# Designing a nanobody against thioredoxin

The surface this nanobody covers is a patch of loops around the active site of thioredoxin from Cavenderia fasciculata. Every structure here is modelled, so each effect on binding is a prediction and not a measurement.

Target sequence: MSYIEPKSAQEFDSAIESALKNDPYVVIYYTATWCGPCRAIAPVFTKSSQDNTNVKFFKVDIDLTQESPRVATISSVPKFEFYKSGSKVSEFAGASAANLNKSVADLQA

Starting nanobody: QVQLQESGGGLVQPGGSLRLSCAASGSIISRSAVGWYRQAPGKQREPVAISEDYSNIRYAEPVKGRFTISRDNAQNKVYLQMNSLKPEDTAVYYCWLGDYDTGRYSWGQGTQVTVSS

Predicted complex (target, then binder):
């Protein structure tokens, strides 16, 4: 499995806290099953997670994780957040393959 | 811009009923996921009823059999019928909408429901 897919807000909060503490590069992809643009970008996200094994990827269904403080601030999907050494260095909303690929590359540069 | 306006909250005795209504504008509910969330004092917002589409409706376990979500596409409204109300149902109830085409979602301002003798 190339990414972590939390099934609850508690699972997400626990896993993301650990990842931000222990992993140098973390990507969070917020998604929902009803979201058309999310379906469009999903293959690109999956391939990115397979190609970048030094990066910890999260796929977060907002409807399963609404109790999480991180999810409570999300107002659109797909949404991507990029963390380096525990600090958010960039984010964007929308189904842009170019932005995703560039951001993952920049994260590791 | 999507706007959601809830109504129908109020004070009710245990065992009573209320029907919440949510009028949507700026988005079409037949092309949207819709739902109701609630937030009790000192607690996190939690899902109550989520209708991803007409075939996929989920209810939180404490409200199953008592609450029913429904839609009126002609008036672009979402409803929550709440029966057999209990004091633990006291909360602010928020209408919620997620647009299938854009991925944007919005919350209403909330309507207070208080169940007390």
């Amino acid at each position: 499995m190339s990414y972590i897919e939390p099934k609850s807000a508690q699972e997400f909060d626990s896993a993301i806290e650990s990842a931000l503490k222990n992993d140098p590069y973390v990507v969070i992809y917020y998604t929902a099953t009803w979201c058309g643009p999310c379906r469009a970008i999903a293959p690109v996200f999956t391939k990115s997670s397979q190609d970048n094994t030094n990066v910890k990827f999260f796929k977060v269904d907002i409807d399963l994780t609404q109790e999480s403080p991180r999810v409570a601030t999300i107002s659109s999907v797909p949404k991507f957040e990029f963390y380096k050494s525990g600090s958010k260095v960039s984010e964007f909303a929308g189904a842009s393959a170019a932005n995703l690929n560039k951001s993952v590359a920049d994260l590791q540069a | 811009q999507v706007q959601l306006q809830e109504s129908g909250g109020g004070l009710v005795q245990p065992g009573g009923s209320l029907r919440l209504s949510c009028a949507a504008s700026g988005s079409i509910i037949s092309r949207s996921a819709v739902g109701w969330y609630r937030q009790a004092p000192g607690k996190q917002r939690e899902p109550v009823a989520i209708s991803e589409d007409y075939s996929n409706i989920r209810y939180a376990e404490p409200v199953k059999g008592r609450f029913t979500i429904s839609r009126d596409n002609a008036q672009n409204k979402v409803y929550l019928q709440m029966n057999s109300l209990k004091p633990e149902d006291t909360a602010v109830y928020y209408c919620w909408l997620g647009d299938y085409d854009t991925g944007r979602y919005s919350w209403g301002q909330g309507t207070q429901v208080t169940v007390s003798s």

Numbering runs sequentially along each chain and follows no antibody scheme. At the start, the binder's CDR3 loop lies against target W34 and the stretch from I74 to V77, while its framework meets target Q66 and E67. Each candidate is made from, and compared with, the best design so far, called the template.

## 1. Y105I

Binder Y105, in CDR3, rests against target W34, I62, I74, S75 and S76. It hydrogen bonds to the backbone of I74 and makes a backbone-to-backbone hydrogen bond with S75. Is the Y105I variant a weaker or stronger partner for the target?

Result: Much stronger, the prediction says, and it becomes the template. I105 keeps the S75 bond and the packing against target W34, I62, I74 and S75, but gives up the I74 bond and the S76 contact. Binder P47 now meets target Q66. A compact, branched side chain may fit this largely nonpolar spot better, and isoleucine also favors an extended backbone suited to pairing with S75.

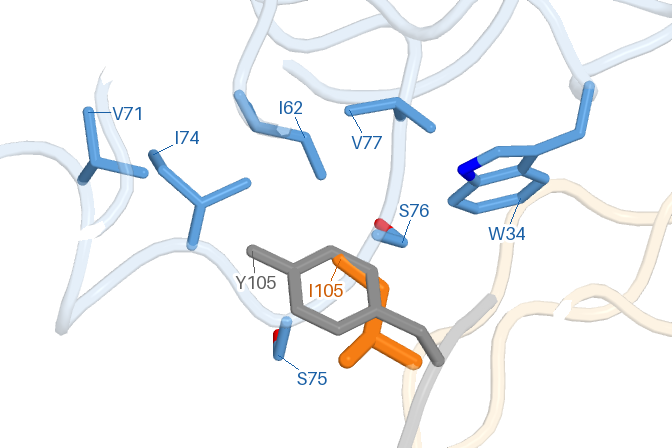
Y105I near target W34, I62, I74 and S75, with the old side chain in gray, the new one in orange and target residues in blue. Dashes in these pictures mark polar contacts in a single prediction; the text follows the consensus of the predictions, so the two can differ.

## 2. Y100I, T102M, R104L and I105Q

All four mutations fall in CDR3. Binder Y100 lies against target W34 and bonds through its backbone to G36. T102 only grazes target P37 and V77, R104 grazes S75 and S76, and I105 holds the contacts just described. Does this variant gain or lose affinity?

Result: It is predicted to lose a great deal, and no reliable bound arrangement emerges. Placing polar glutamine among nonpolar neighbors is a plausible cause, but the four mutations cannot be separated.

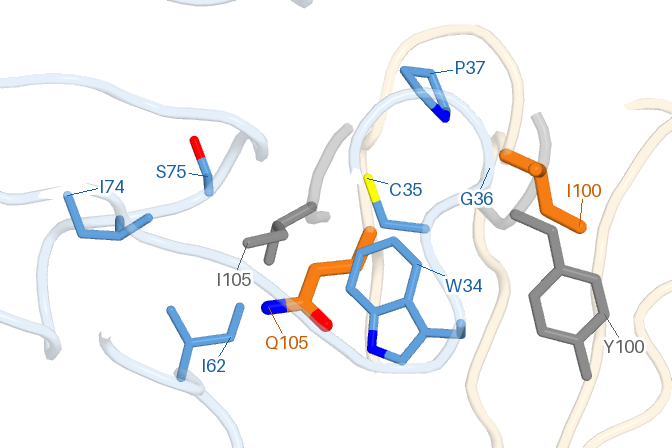
I105Q and Y100I near target W34, G36, P37, I62 and S75.

## 3. G103S

Binder G103, in CDR3, shares a backbone hydrogen bond with target V77. Where does the G103S variant land relative to the template?

Result: Far below it in predicted binding. The complex is too uncertain for its contacts to be read. Glycine needs little room and allows unusual backbone angles, either of which may matter in this version of the loop.

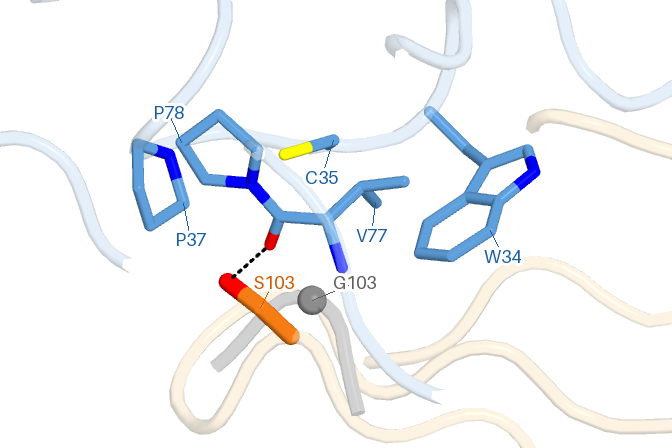
G103S near target P37, V77 and P78.

## 4. G98W

Binder G98, also in CDR3, makes only glancing contact with target W34. After G98W, how well does the nanobody bind?

Result: About as well as before, by prediction, so the template stays. The new ring lies against target W34, C35, P37 and V77 and hydrogen bonds to the V77 backbone. The binder also shifts: its Y37 leaves target Q66 and hydrogen bonds to W34 and D63, while its A33 and P47 lose their contacts. Gains and losses may roughly cancel.

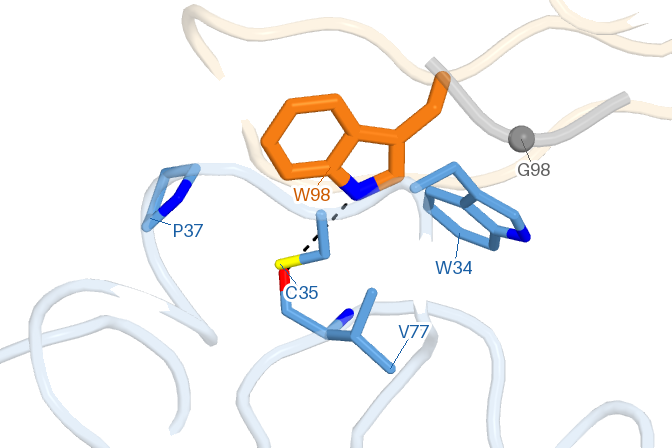
G98W beside target W34, C35, P37 and V77.

## 5. Y100H

Binder Y100 leans on target W34 and has a backbone bond to G36. Does Y100H make a weaker or stronger partner?

Result: Apparently neither in the model, and the mutation is not kept. H100 preserves both interactions, though binder P47 loses touch with target Q66. A smaller ring seems sufficient, and the backbone bond needs no particular side chain.

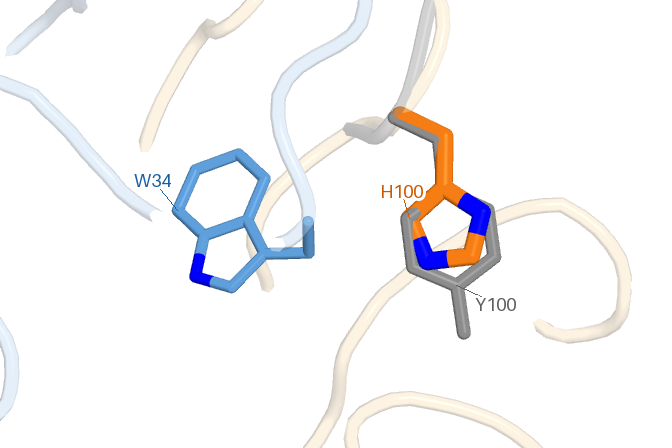
Y100H beside target W34.

## 6. I50F

Binder I50, in CDR2, just brushes target Q66. Is affinity gained or lost with I50F?

Result: Predicted affinity rises, and this becomes the template. F50 reaches target D63. Nearby, binder E52 now lies against target W34 and no longer sits close to the like charge of D63. Fuller packing and relief of that repulsion could both contribute.

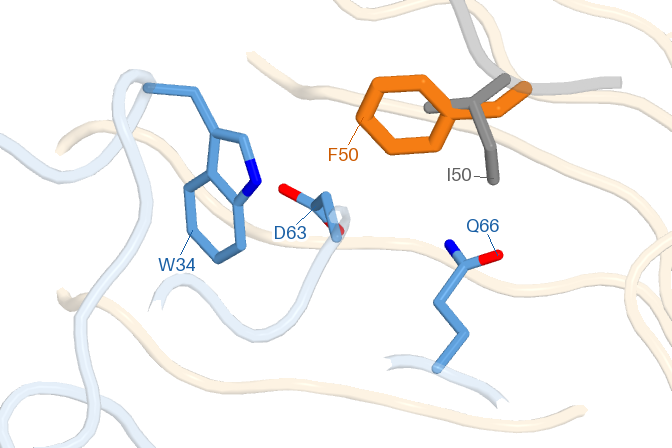
I50F near target W34, D63 and Q66.

## 7. I28D, F50I, G98Y and Y100E

Binder I28, in CDR1, has no lasting contact with the target. F50 touches target D63, G98 grazes W34, and Y100 engages W34 and G36. Where does this combination land relative to the template?

Result: Above it in predicted binding, so all four mutations are carried forward, including the return to I50. Y98 lies against target W34, C35, P37 and V77 and hydrogen bonds to the V77 backbone. I50 now meets target W34, E100 only skims P37, and D28 still makes no steady contact.

The binder shifts much as it does with G98W, its Y37 trading target Q66 for hydrogen bonds to W34 and D63. Y98 has the most conspicuous new contacts, but this comparison cannot assign the gain to one mutation.

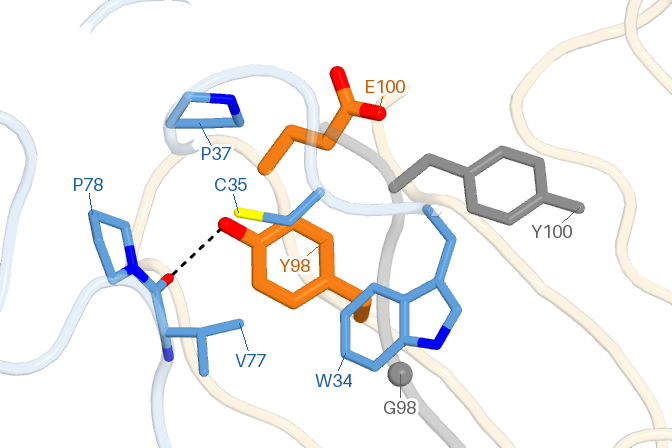
G98Y and Y100E near target W34, C35, P37 and V77.

## 8. Y98R

Binder Y98 sits among target W34, C35, P37 and V77, with a hydrogen bond to the V77 backbone. After Y98R, how well does the nanobody bind?

Result: Far less well, the model predicts, with no dependable placement on the target. The template stays. Arginine can donate hydrogen bonds, but its charge probably suits this nonpolar hollow poorly.

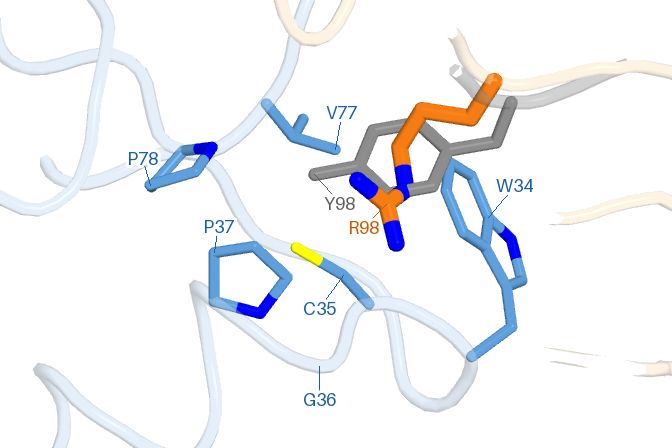
Y98R near target W34, C35, P37 and V77.

## 9. Y98K

This candidate replaces the same tyrosine, nestled between target W34, P37 and V77, with lysine. Is it a weaker or stronger partner?

Result: Much weaker, by prediction, and again the binder finds no trustworthy position. A flexible chain with a charged tip is likely a poor substitute for a flat ring here.

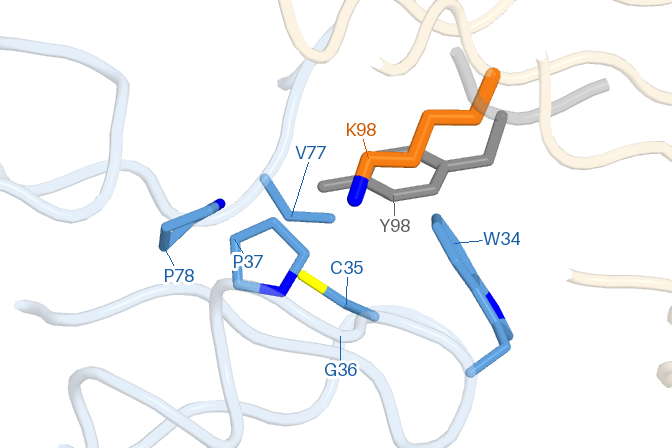
Y98K near target W34, C35, P37 and V77.

## 10. Y98S

Serine, small and uncharged, now replaces the ring that touches target W34, C35, P37 and V77. Does Y98S gain or lose affinity?

Result: It loses heavily in the prediction. S98 touches only target W34, and the V77 bond is gone. Charge therefore cannot explain every loss at this position. Together, the three substitutions suggest that this template depends on an aromatic ring filling the hollow.

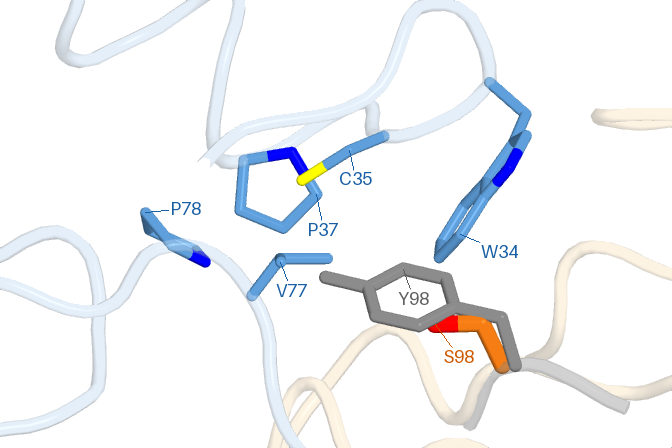
Y98S near target W34, C35, P37 and V77.

## 11. R58Q

In the current template, binder R58 of CDR2 rests against target W34. Where does R58Q land by comparison?

Result: On par in predicted binding, so R58 stays. Q58 lets go of target W34 and merely grazes T33. The arginine contact seems dispensable, perhaps because several other binder residues surround W34.

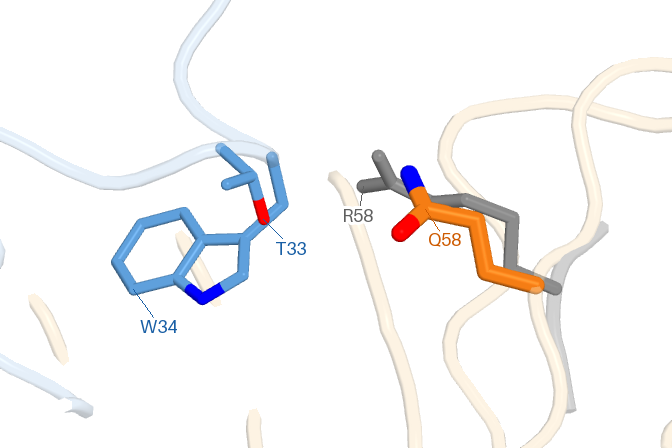
R58Q near target T33 and W34.

## 12. G103S

Binder G103 still has its backbone bond to target V77, but the template has changed since candidate 3. After G103S in this setting, how well does the nanobody bind?

Result: Probably about as well as before, going by the model, and the template stays. S103 keeps the V77 bond, and binder E100 settles against target P37. The contrast with candidate 3 shows that tolerance can depend on the rest of the design. Y98 may now steady the loop, though the contacts do not establish that.

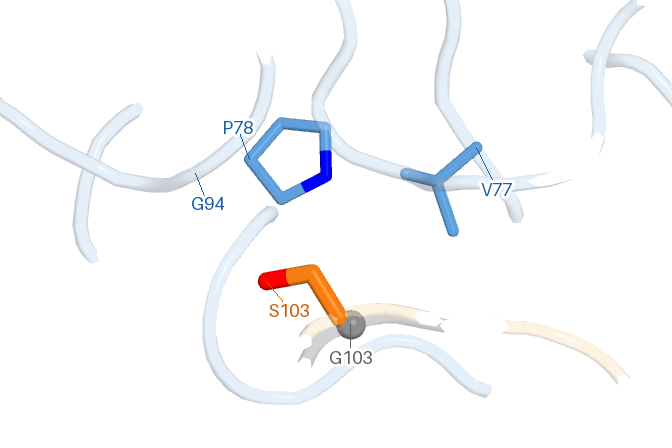
G103S near target V77, P78 and G94.

## 13. I105L

Binder I105 now touches target W34 and S75 and retains its backbone bond to S75. Does leucine make a weaker or stronger partner?

Result: Weaker, the prediction indicates. L105 shows the same contacts, so they do not explain the drop. Isoleucine branches closer to the backbone than leucine does, which may give a better fit or a steadier strand.

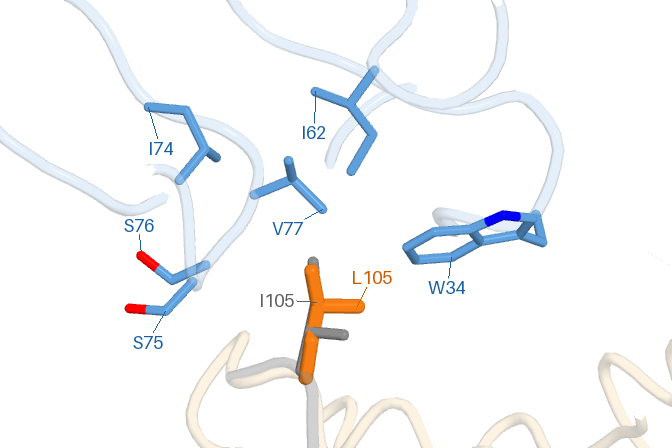
I105L near target W34, I62, I74 and S75.

## 14. I105M

Methionine takes the place of the same isoleucine beside target W34 and S75. Does I105M gain or lose affinity?

Result: It is predicted to lose affinity. M105 keeps the existing interactions and also reaches target I62, I74 and S76, so wider contact is no guarantee of improvement. Like tyrosine and leucine, methionine lacks a branch next to the backbone, which supports the idea that shape matters here.

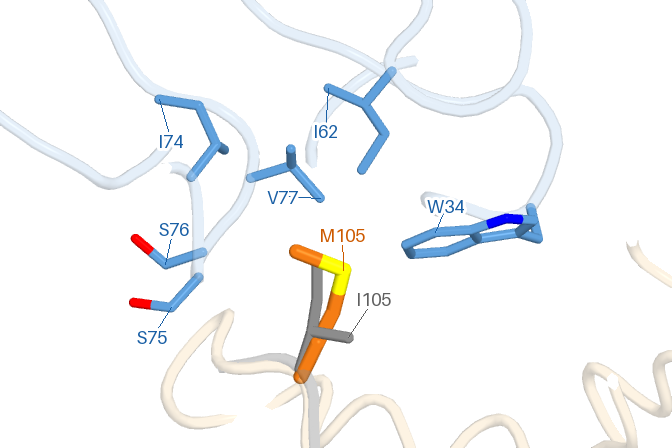
I105M near target W34, I62, I74, S75 and S76.

## 15. G103N

Binder G103 holds target V77 through its backbone alone. Where does G103N land relative to the template?

Result: Level with it in predicted binding, and glycine is retained. As with serine, the V77 bond survives and binder E100 meets target P37. This template seems to accept a small polar side chain here without benefiting from it.

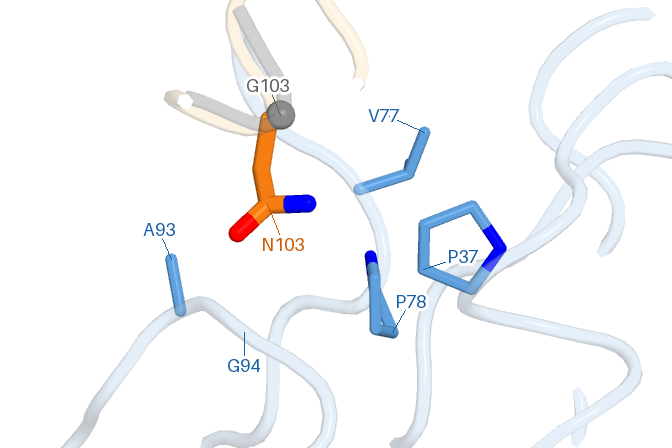
G103N near target P37, V77, P78, A93 and G94.

## 16. I50Y

Binder I50 lies against target W34. After I50Y, how well does the nanobody bind?

Result: Far less well than before, by prediction. Y50 still touches W34, so the contacts offer no clear reason. Phenylalanine helps in candidate 6, before the binder shifts. The new arrangement may leave less room for a ring, or the tyrosine hydroxyl may be poorly accommodated.

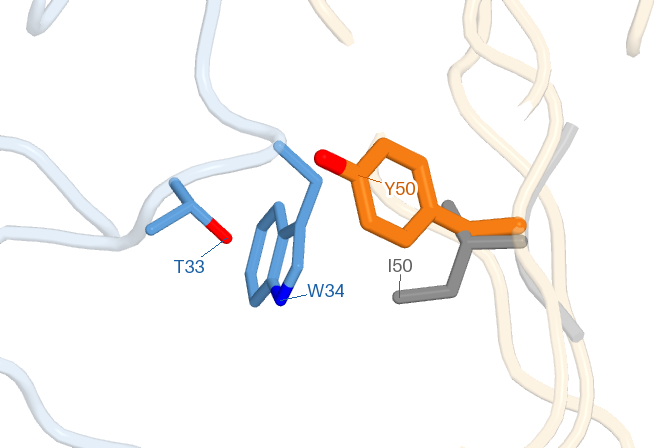
I50Y near target T33 and W34.

## 17. W96F, Y98W, G103N and R104W

In CDR3, binder W96 rests on target W34, and Y98 fills the hollow by W34, C35, P37 and V77. G103 bonds to the V77 backbone, and R104 skims target S75 and S76. Is this variant a weaker or stronger partner?

Result: Weaker in the model, so the template stays. F96, W98 and N103 preserve their predecessors' contacts, and W104 adds packing against target S75. The contacts do not account for the loss. G103N alone is neutral, which points toward the other mutations or their combination without singling one out.

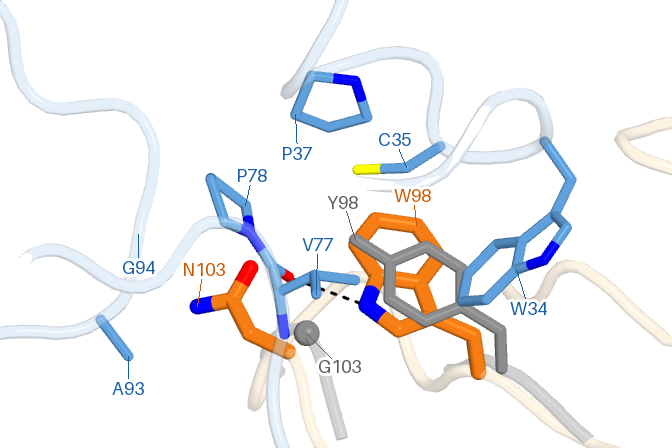
Y98W and G103N near target W34, C35, P37, V77 and P78.

## The best design

Candidate 7 is the best overall, with a confidently modelled interface and far better predicted binding than the starting nanobody. It carries I28D, G98Y, Y100E and Y105I.

Final sequence: QVQLQESGGGLVQPGGSLRLSCAASGSDISRSAVGWYRQAPGKQREPVAISEDYSNIRYAEPVKGRFTISRDNAQNKVYLQMNSLKPEDTAVYYCWLYDEDTGRISWGQGTQVTVSS

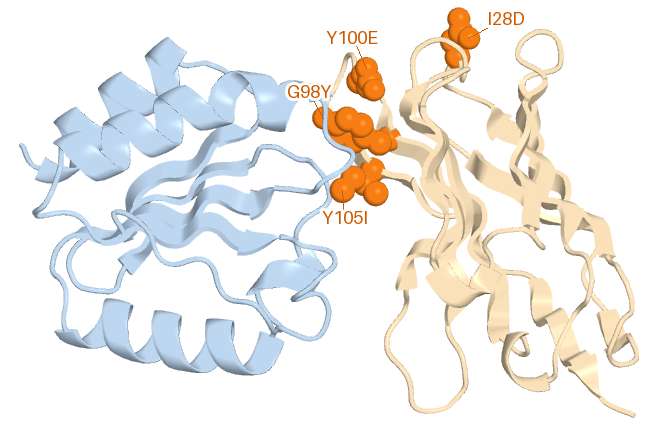
The whole final complex, with the target in pale blue, the binder in pale orange and side chains that differ from the start as orange spheres.

## What this target wants from a binder

The predictions favor a binder that surrounds target W34, here with I50, E52, R58, W96, Y98 and I105, although the R58 contact appears optional. Binder position 98 is best served by tyrosine, whose ring lies among target W34, C35, P37 and V77 and whose hydroxyl can bond to the V77 backbone. Position 105 favors isoleucine over tyrosine, leucine or methionine.

Backbone hydrogen bonds from binder 103 to target V77 and from binder 105 to target S75 hold CDR3 in place. Glycine is the safest choice at 103, since serine is tolerated in only one of the two settings tried. Around this core, binder Y37 hydrogen bonds to target W34 and D63, binder E52 forms a salt bridge with target R39, and binder Q44 and R45 meet the loop bearing target Q66. These supporting positions are not tested by mutation.

In the final arrangement, the predictions argue against charged or small polar residues at binder 98 and against tyrosine at 50. They also favor rechecking a mutation whenever the binder shifts, and judging it by more than how much of the target it touches.